The target was a RelE/StbE family addiction module toxin from Treponema.

Target sequence: MAYKVRIADTAKANLDEIIRYIAEKLSNSKAAVSLLADFEKCKNNLKDLPYMYPLCNDTRLQKKGYRRFLFYKNYVALYSINDKGKIVNILHIFYAECDYAKSV

Starting nanobody, numbered sequentially along its chain: QVQLVESGGGLVQPGGSLRLSCAASGRGFNLLVMNWVRQPPGKGLEWVSGINAIIDRKTYADSVEGRFTIIRDNDKKMVYLQMTSLKTEDTAVYYCAKGLGGGKVEGLDYEGQGTQVTVSS

A model of the two together, with the target as the first chain:
């Protein structure tokens, strides 16, 4: 049975900021579109395979069951799984070199 | 390859309404980010509206904010522009376009013939 994949408002804001920075400030619309397409591909895998991506390395986030996927080389999406409700929630999106565990 | 075909234009009086349609056809269709742009008579292209379906964001040029609504129907492979309270300055050829332009026409892909909207008394 497929999961519903939802993007939290915080993650939508994170993603919007990233794609606007790339498209507008760096004047690279192709990269922004490619980043968005790669995010969508990874997100769609979660419909059938919510556990395919690893748990977060941070002990606190790992105990909460938070998982992460990498996209477009350098970005991380954090997500949680509500297995009873068959829902995946994408919670935050960060640049991979950021210490995102402190911001969650 | 995806082709975009605009339709629904016409002659309308000021204050009137029209709904433009953009039909997408071809393999690998993806409506993630779509836009409307327009070319007024004797002027260059200007961006009108955009929709990013992943983050549920709709954006509009200041000149059309509150009067135009961009609508996406992925099942029918359609994007619409619902126009109300039309003004003579809305007279233009309207094109639908793919891409992220950040409120600008640069970097957008548009290959359709467009649809003429004429707002006149």
């Amino acid at each position: 049975m497929a999961y519903k994949v939802r993007i939290a408002d915080t993650a939508k804001a994170n993603l919007d900021e990233i794609i606007r920075y790339i498209a507008e400030k760096l004047s690279n619309s192709k990269a922004a579109v490619s980043l968005l397409a790669d995010f969508e591909k990874c997100k769609n895998n979660l419909k059938d395979l919510p556990y395919m991506y690893p748990l977060c390395n941070d002990t606190r986030l790992q105990k909460k069951g938070y998982r992460r996927f990498l996209f477009y080389k350098n970005y991380v999406a954090l997500y949680s799984i509500n297995d009873k409700g068959k829902i995946v929630n994408i919670l935050h999106i960060f640049y991979a070199e950021c210490d995102y565990a402190k911001s969650v | 390859q995806v082709q975009l075909v605009e339709s629904g234009g016409g002659l309308v009086q000021p204050g009137g309404s029209l709904r433009l349609s953009c039909a997408a056809s071809g393999r690998g269709f993806n409506l993630l980010v779509m836009n409307w742009v327009r070319q007024p008579p004797g002027k260059g292209l200007e961006w009108v509206s955009g929709i990013n379906a992943i983050i549920d964001r709709k954006t509009y040029a200041d000149s059309v904010e509150g009067r135009f609504t961009i609508i996406r129907d992925n099942d029918k492979k359609m994007v619409y522009l619902q126009m109300t309270s039309l003004k003579t300055e809305d007279t233009a050829v309207y094109y639908c376009a793919k891409g992220l332009g950040g409120g600008k026409v640069e970097g957008l892909d548009y290959e359709g013939q467009g649809t003429q909207v004429t707002v006149s008394s």

All structures and binding outcomes here were computed, and none has been tested by experiment.

## Design 1: Positions 32, 54, 57 and 102

The binder replacements Leu32Thr, Ile54Tyr, Arg57Tyr and Gly102His brought a large predicted loss in binding against the starting design, which remained the running best. Originally, Leu32 had rested against target Glu40, Ile54 against target Leu36 and Phe39, and Arg57 had formed a salt bridge with target Asp16. Gly102 only grazed the target. The variant could not be placed reliably, so the loss of that charge pair and hydrophobic fit was only a possible cause.

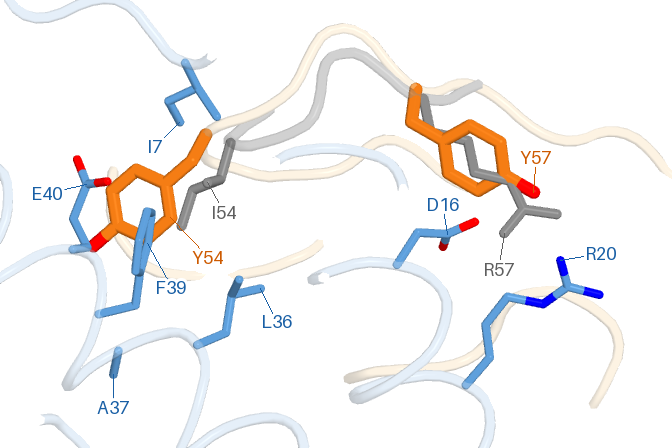
Ile54Tyr and Arg57Tyr overlaid on the earlier pose, with old side chains gray, new ones orange and target residues, including Asp16 and Phe39, blue. Here and below, any dashes link polar atoms that lie close in one sampled model; a bond that most other predictions lack is treated as absent in the text.

## Design 2: Positions 52 and 100

Asn52Ile with Leu100Val was predicted to outperform the running best. Asn52 had only brushed target Ile19 and Leu36, whereas isoleucine settled against Ile19, plausibly a better match for that nonpolar surface. Val100 kept the backbone hydrogen bond to target Ser29 and the contact with Ala32, trading target Ile19 and Val33 for Ala23. Both replacements were carried forward, their separate contributions unknown.

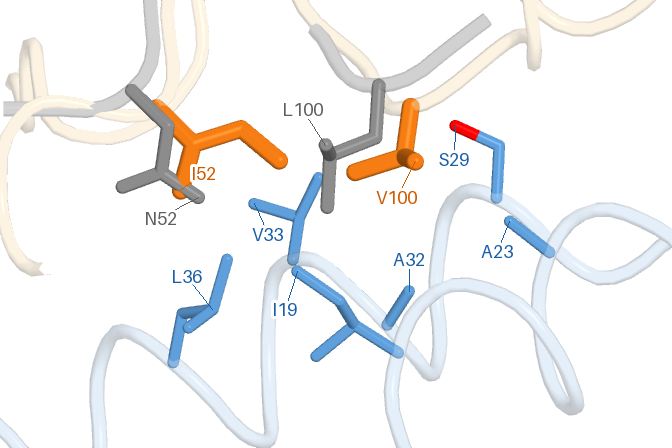
Leu100Val and Asn52Ile beside target Ile19, Ala23, Ser29 and Ala32.

## Design 3: Positions 32 and 100

The affinity of the Leu32Val, Val100Tyr variant was estimated to be higher than that of the running best. Val32 stayed on target Leu36 and exchanged Glu40 for Ala37, a more natural partner for a hydrocarbon side chain. Tyr100 held on to target Ala23 and Ser29 and added a hydrogen bond to Glu24. Either change could have helped, and both were kept.

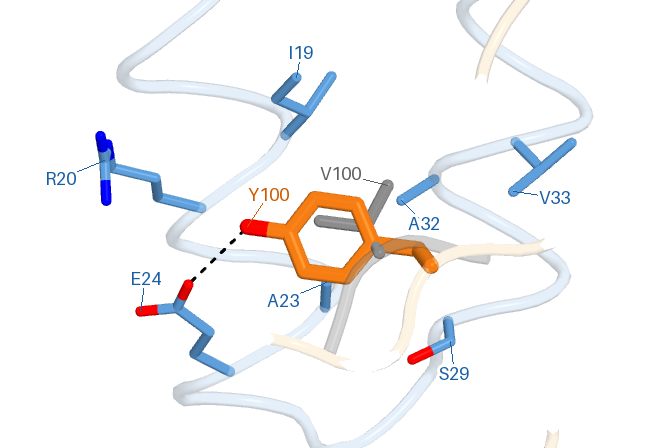
Val100Tyr with target Ala23, Glu24 and Ser29.

## Design 4: Positions 55 and 56

With Ile55Leu and Asp56Glu, the nanobody was modeled as a worse binder than the running best. Leu55 still met target Lys12, Leu15 and Asp16, and Glu56 still paired with Lys12. However, position 56 no longer packed against that lysine, and binder Arg57 lost its packing with target Arg20. Shape and reach seemed to matter here even when the chemistry was preserved.

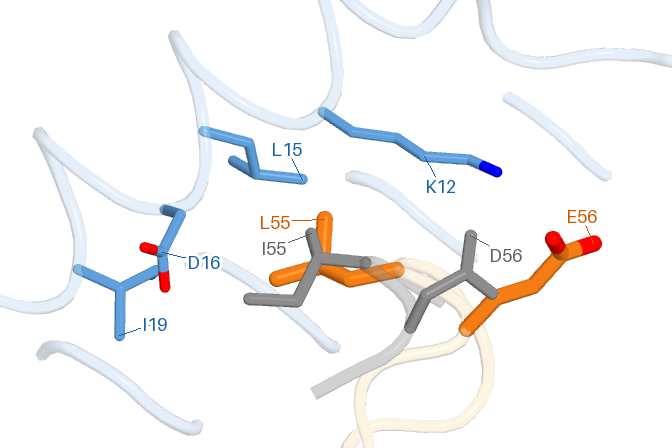
Ile55Leu and Asp56Glu near target Lys12, Leu15 and Asp16.

## Design 5: Positions 32, 55, 56 and 100

Val32Tyr, Ile55Val, Asp56Asn and Tyr100Trp sharply decreased predicted affinity relative to the running best. Tyr32 found no stable contact where valine had touched target Leu36 and Ala37, and neutral Asn56 gave up the salt bridge to target Lys12. Val55 also left that lysine, while Trp100 lay against the target without either of tyrosine's hydrogen bonds. These losses probably added up.

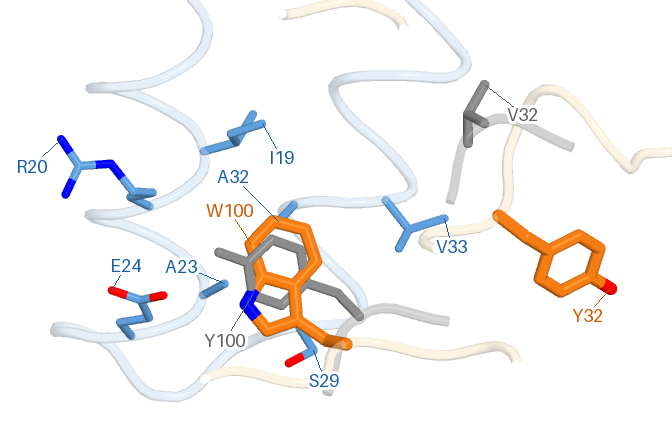
Tyr100Trp and Val32Tyr with target Ile19, Ala23, Ser29 and Val33.

## Design 6: Positions 32, 33, 54 and 57

For Val32Leu, Val33Ile, Ile54Phe and Arg57Glu, the computed consequence was a large loss in binding. The nanobody adopted a different pose, with Glu57 pairing with target Lys12 and Leu32 moving to target Arg20 and Glu24. Reversing the charge that had faced target Asp16 may have encouraged the shift, though three enlarged hydrophobic side chains could also have contributed.

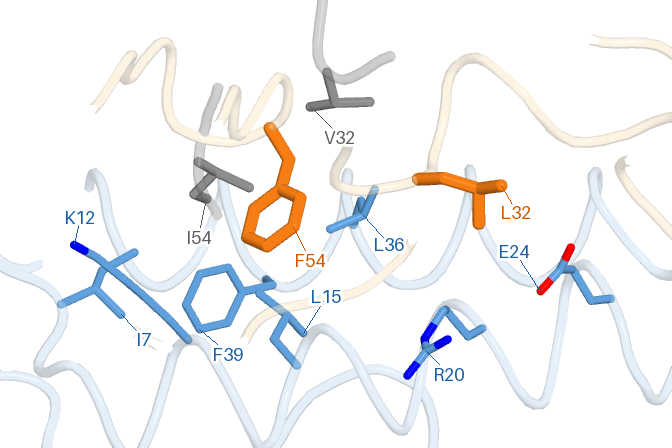
Ile54Phe and Val32Leu with target Leu15, Arg20, Glu24 and Leu36.

## Design 7: Positions 56 and 100

The pair Asp56Arg and Tyr100Val was predicted to fall far short of the running best. No dependable model of the complex emerged. Valine had already been tolerated at position 100, so suspicion fell on Arg56, which put a positive charge where aspartate had paired with the target's positive Lys12.

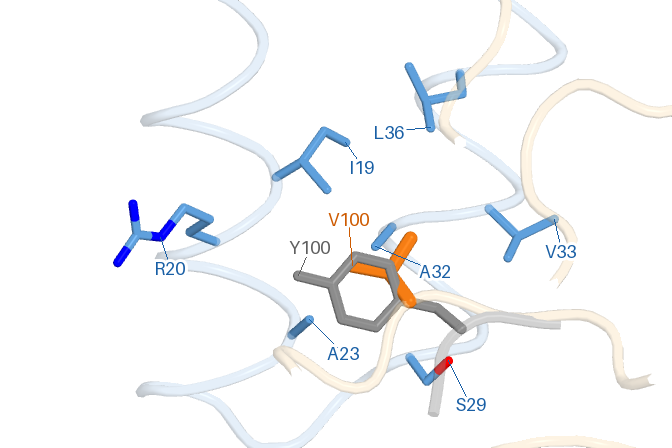
Tyr100Val with target Ile19, Ala23, Ser29 and Ala32.

## Design 8: Positions 32, 54, 56 and 100

With Val32Thr, Ile54Arg, Asp56Arg and Tyr100Val, estimated affinity was far below that of the running best. Again the binding orientation was uncertain. Besides reversing the charge opposite target Lys12, this design put a charged residue where Ile54 had nestled against target Ile7, Phe39 and Glu40. Arginine could in principle pair with the glutamate, but probably suited the hydrophobic neighbors poorly.

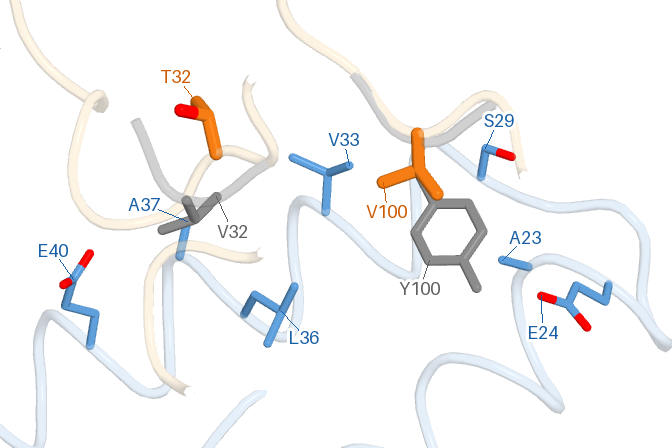
Tyr100Val and Val32Thr overlaid on the earlier pose, with target Ala23, Glu24, Leu36 and Ala37.

## Design 9: Positions 29 and 33

The Phe29Ser, Val33Leu variant was expected to be a weaker binder than the running best. Binder position 29 made no lasting contact either way. Leu33 reached beyond target Val33 to Ala32 and Leu36, but elsewhere binder Asp56 lost its salt bridge to target Lys12, and Arg57 its packing against target Arg20. Extra bulk in one place may have loosened the fit in another.

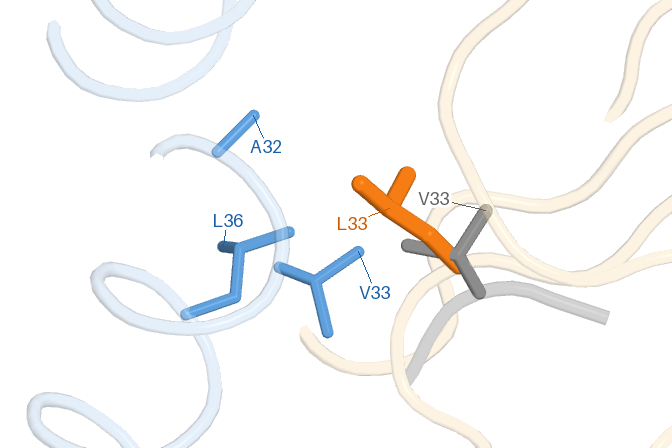
Binder Val33Leu facing target Ala32, Val33 and Leu36.

## Design 10: Positions 54 and 55

Ile54Met and Ile55Val lowered computed affinity relative to the running best. Met54 retained target Phe39 and Glu40 but swapped Ile7 for Leu36, while Val55 kept the same partners as isoleucine. The contacts did not clearly explain the decline, although methionine's flexibility or valine's smaller surface might have counted.

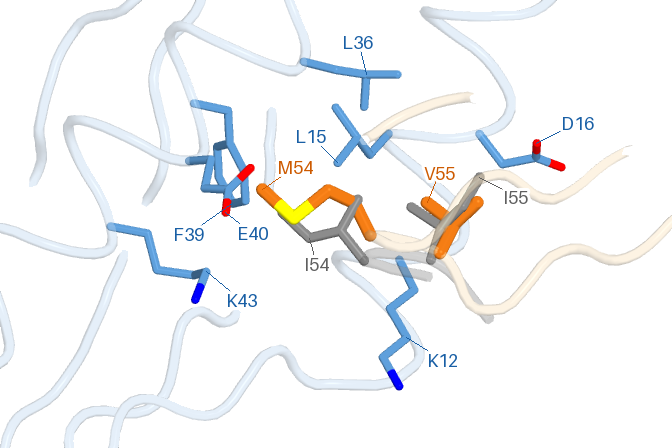
Ile54Met and Ile55Val near target Lys12, Leu15, Leu36 and Phe39.

## Design 11: Positions 54 and 100

Combining Ile54Tyr with Tyr100His produced a large predicted loss in binding. With no trustworthy pose, the new contacts were unknown. A tyrosine ring may have fitted poorly in isoleucine's place by target Ile7 and Phe39, and the shorter histidine may not have reached target Glu24.

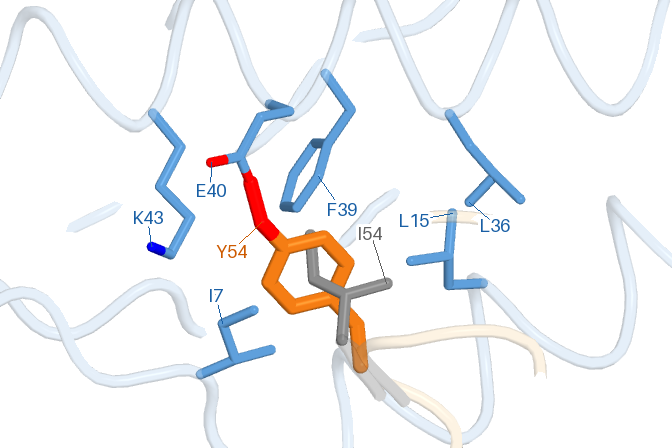
Ile54Tyr with target Ile7, Phe39, Glu40 and Lys43.

## Design 12: Positions 29, 33, 100 and 107

The set Phe29Ser, Val33Ala, Tyr100Val and Gly107Pro outperformed the running best in the predictions. Val100 surrendered the hydrogen bond to target Glu24 but lay against the nonpolar Ile19, Ala23 and Ala32, keeping its backbone bond to target Ser29. The binder's Ser29, Ala33 and Pro107 only skimmed the target. Alanine may have eased the fit, and proline may have stiffened its loop, but no replacement was tested alone. All four were carried forward.

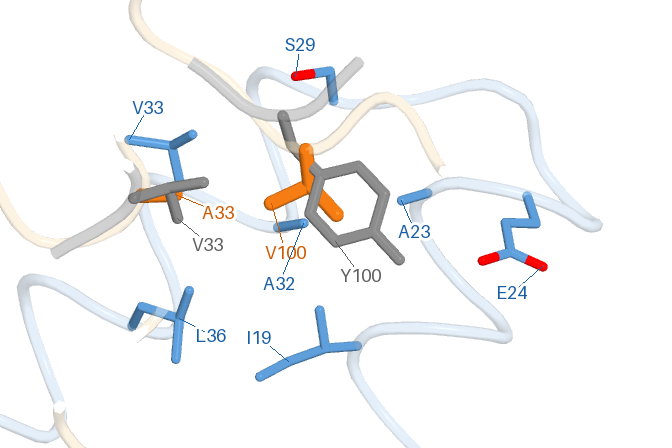
Tyr100Val and Val33Ala with target Ile19, Ala23, Ala32 and Val33.

## Design 13: Positions 56 and 99

Affinity after Asp56Arg and Gly99Val was estimated to be much lower than that of the running best. No convincing complex was found. Arg56 again removed the acidic partner of target Lys12, and valine added bulk where glycine had lightly touched target Ser29 and Val33. Repulsion, crowding or a changed loop shape could each have been responsible.

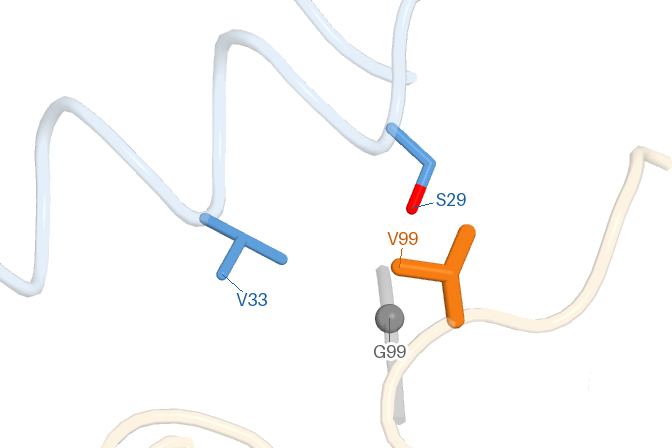
Gly99Val overlaid on the earlier pose, beside target Ser29 and Val33.

## Design 14: Positions 29, 32, 54 and 109

The variant carrying Ser29Gln, Val32Phe, Ile54Tyr and Asp109Gly was modeled as a far worse binder than the running best. Locally it looked promising: Phe32 spread across target Leu36, Ala37 and Glu40, and Tyr54 added a hydrogen bond to Glu40. Yet binder Ile55 slipped off target Lys12, and positions 29 and 109 lost their faint contacts. Those changes hardly explained so large a drop.

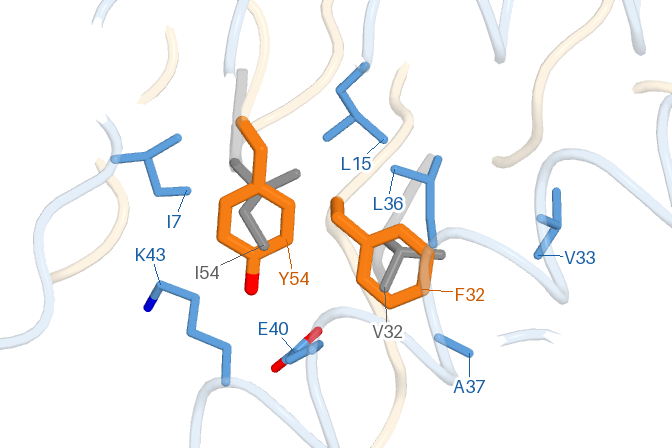
Ile54Tyr and Val32Phe with target Ile7, Leu36, Ala37 and Glu40.

## Design 15: Positions 33 and 57

With Ala33Asp and Arg57Phe on the binder, predicted affinity fell steeply relative to the running best. The variant had no reliable pose. Phenylalanine could not reproduce arginine's salt bridge to target Asp16, and aspartate brought a charge to a position bordering the hydrophobic target Val33 and Leu36. Both were plausible penalties.

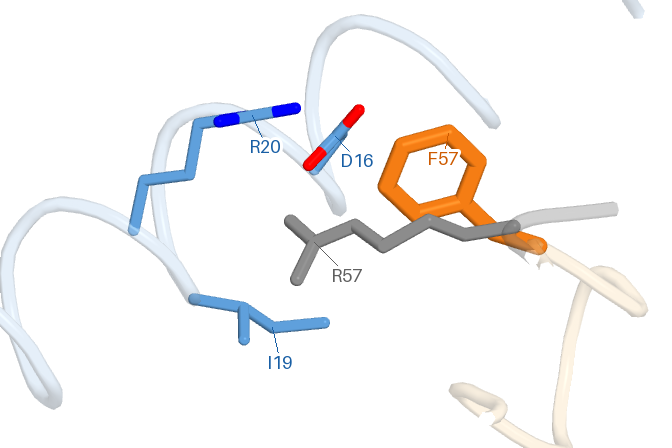
Arg57Phe overlaid on the earlier pose, with target Asp16, Ile19 and Arg20.

## Design 16: Positions 32, 33, 103 and 106

Val32Leu, Ala33Leu, Gly103Pro and Glu106Ser led to a large computed loss in binding. Leu32 moved from target Leu36 to Glu40, and Leu33 pressed against target Val33 and Leu36, while positions 103 and 106 made no steady contact. As in design 9, leucine at binder position 33 coincided with losing the salt bridge to target Lys12 and the packing against Arg20, suggesting that it was too large.

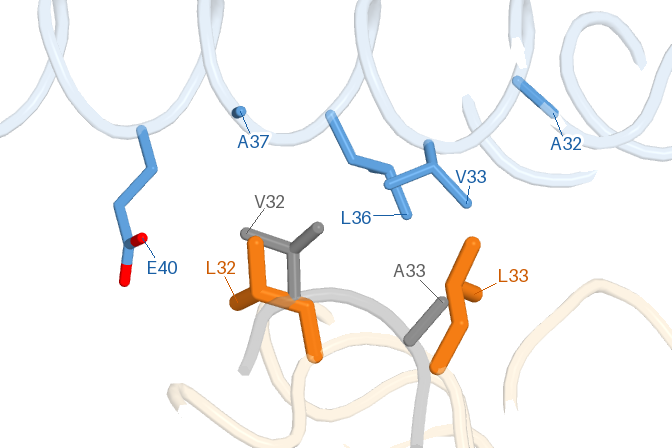
Val32Leu and Ala33Leu facing target Val33, Leu36 and Glu40.

## What this target wants

Design 12 was the overall best, predicted to bind far better than the start, with moderate confidence in its modeled interface. It carried Phe29Ser, Leu32Val, Val33Ala, Asn52Ile, Leu100Val and Gly107Pro.

Its sequence: QVQLVESGGGLVQPGGSLRLSCAASGRGSNLVAMNWVRQPPGKGLEWVSGIIAIIDRKTYADSVEGRFTIIRDNDKKMVYLQMTSLKTEDTAVYYCAKGVGGGKVEPLDYEGQGTQVTVSS

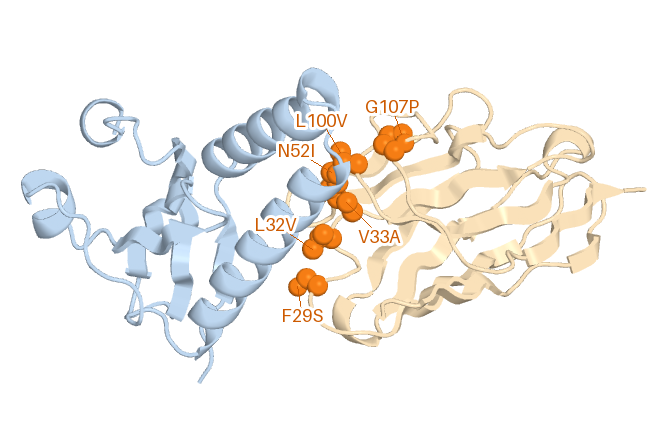
The whole final complex, with the target pale blue, the binder pale orange and side chains that differ from the start as orange spheres.

The predictions favored branched aliphatic side chains against the target's helices. Binder Val32 and Ile52 covered target Leu36, Ile54 met target Ile7, Phe39, Glu40 and Lys43, and Ile55 lay along target Lys12, Leu15 and Asp16. Binder Val100 covered target Ile19, Ala23 and Ala32 and bonded through its backbone to Ser29, although tyrosine also served there in an earlier running best.

They also favored two charge pairs: binder Asp56 with target Lys12, and binder Arg57 with target Asp16, despite the target's positive Arg20 nearby. Every design that altered binder positions 54 to 57 was predicted to bind worse, though each involved several replacements. The models argued for keeping that stretch intact and position 33 small and nonpolar, and for avoiding charge reversals at 56 and 57 and aromatic rings at 32 and 54, even where the extra bulk added contacts.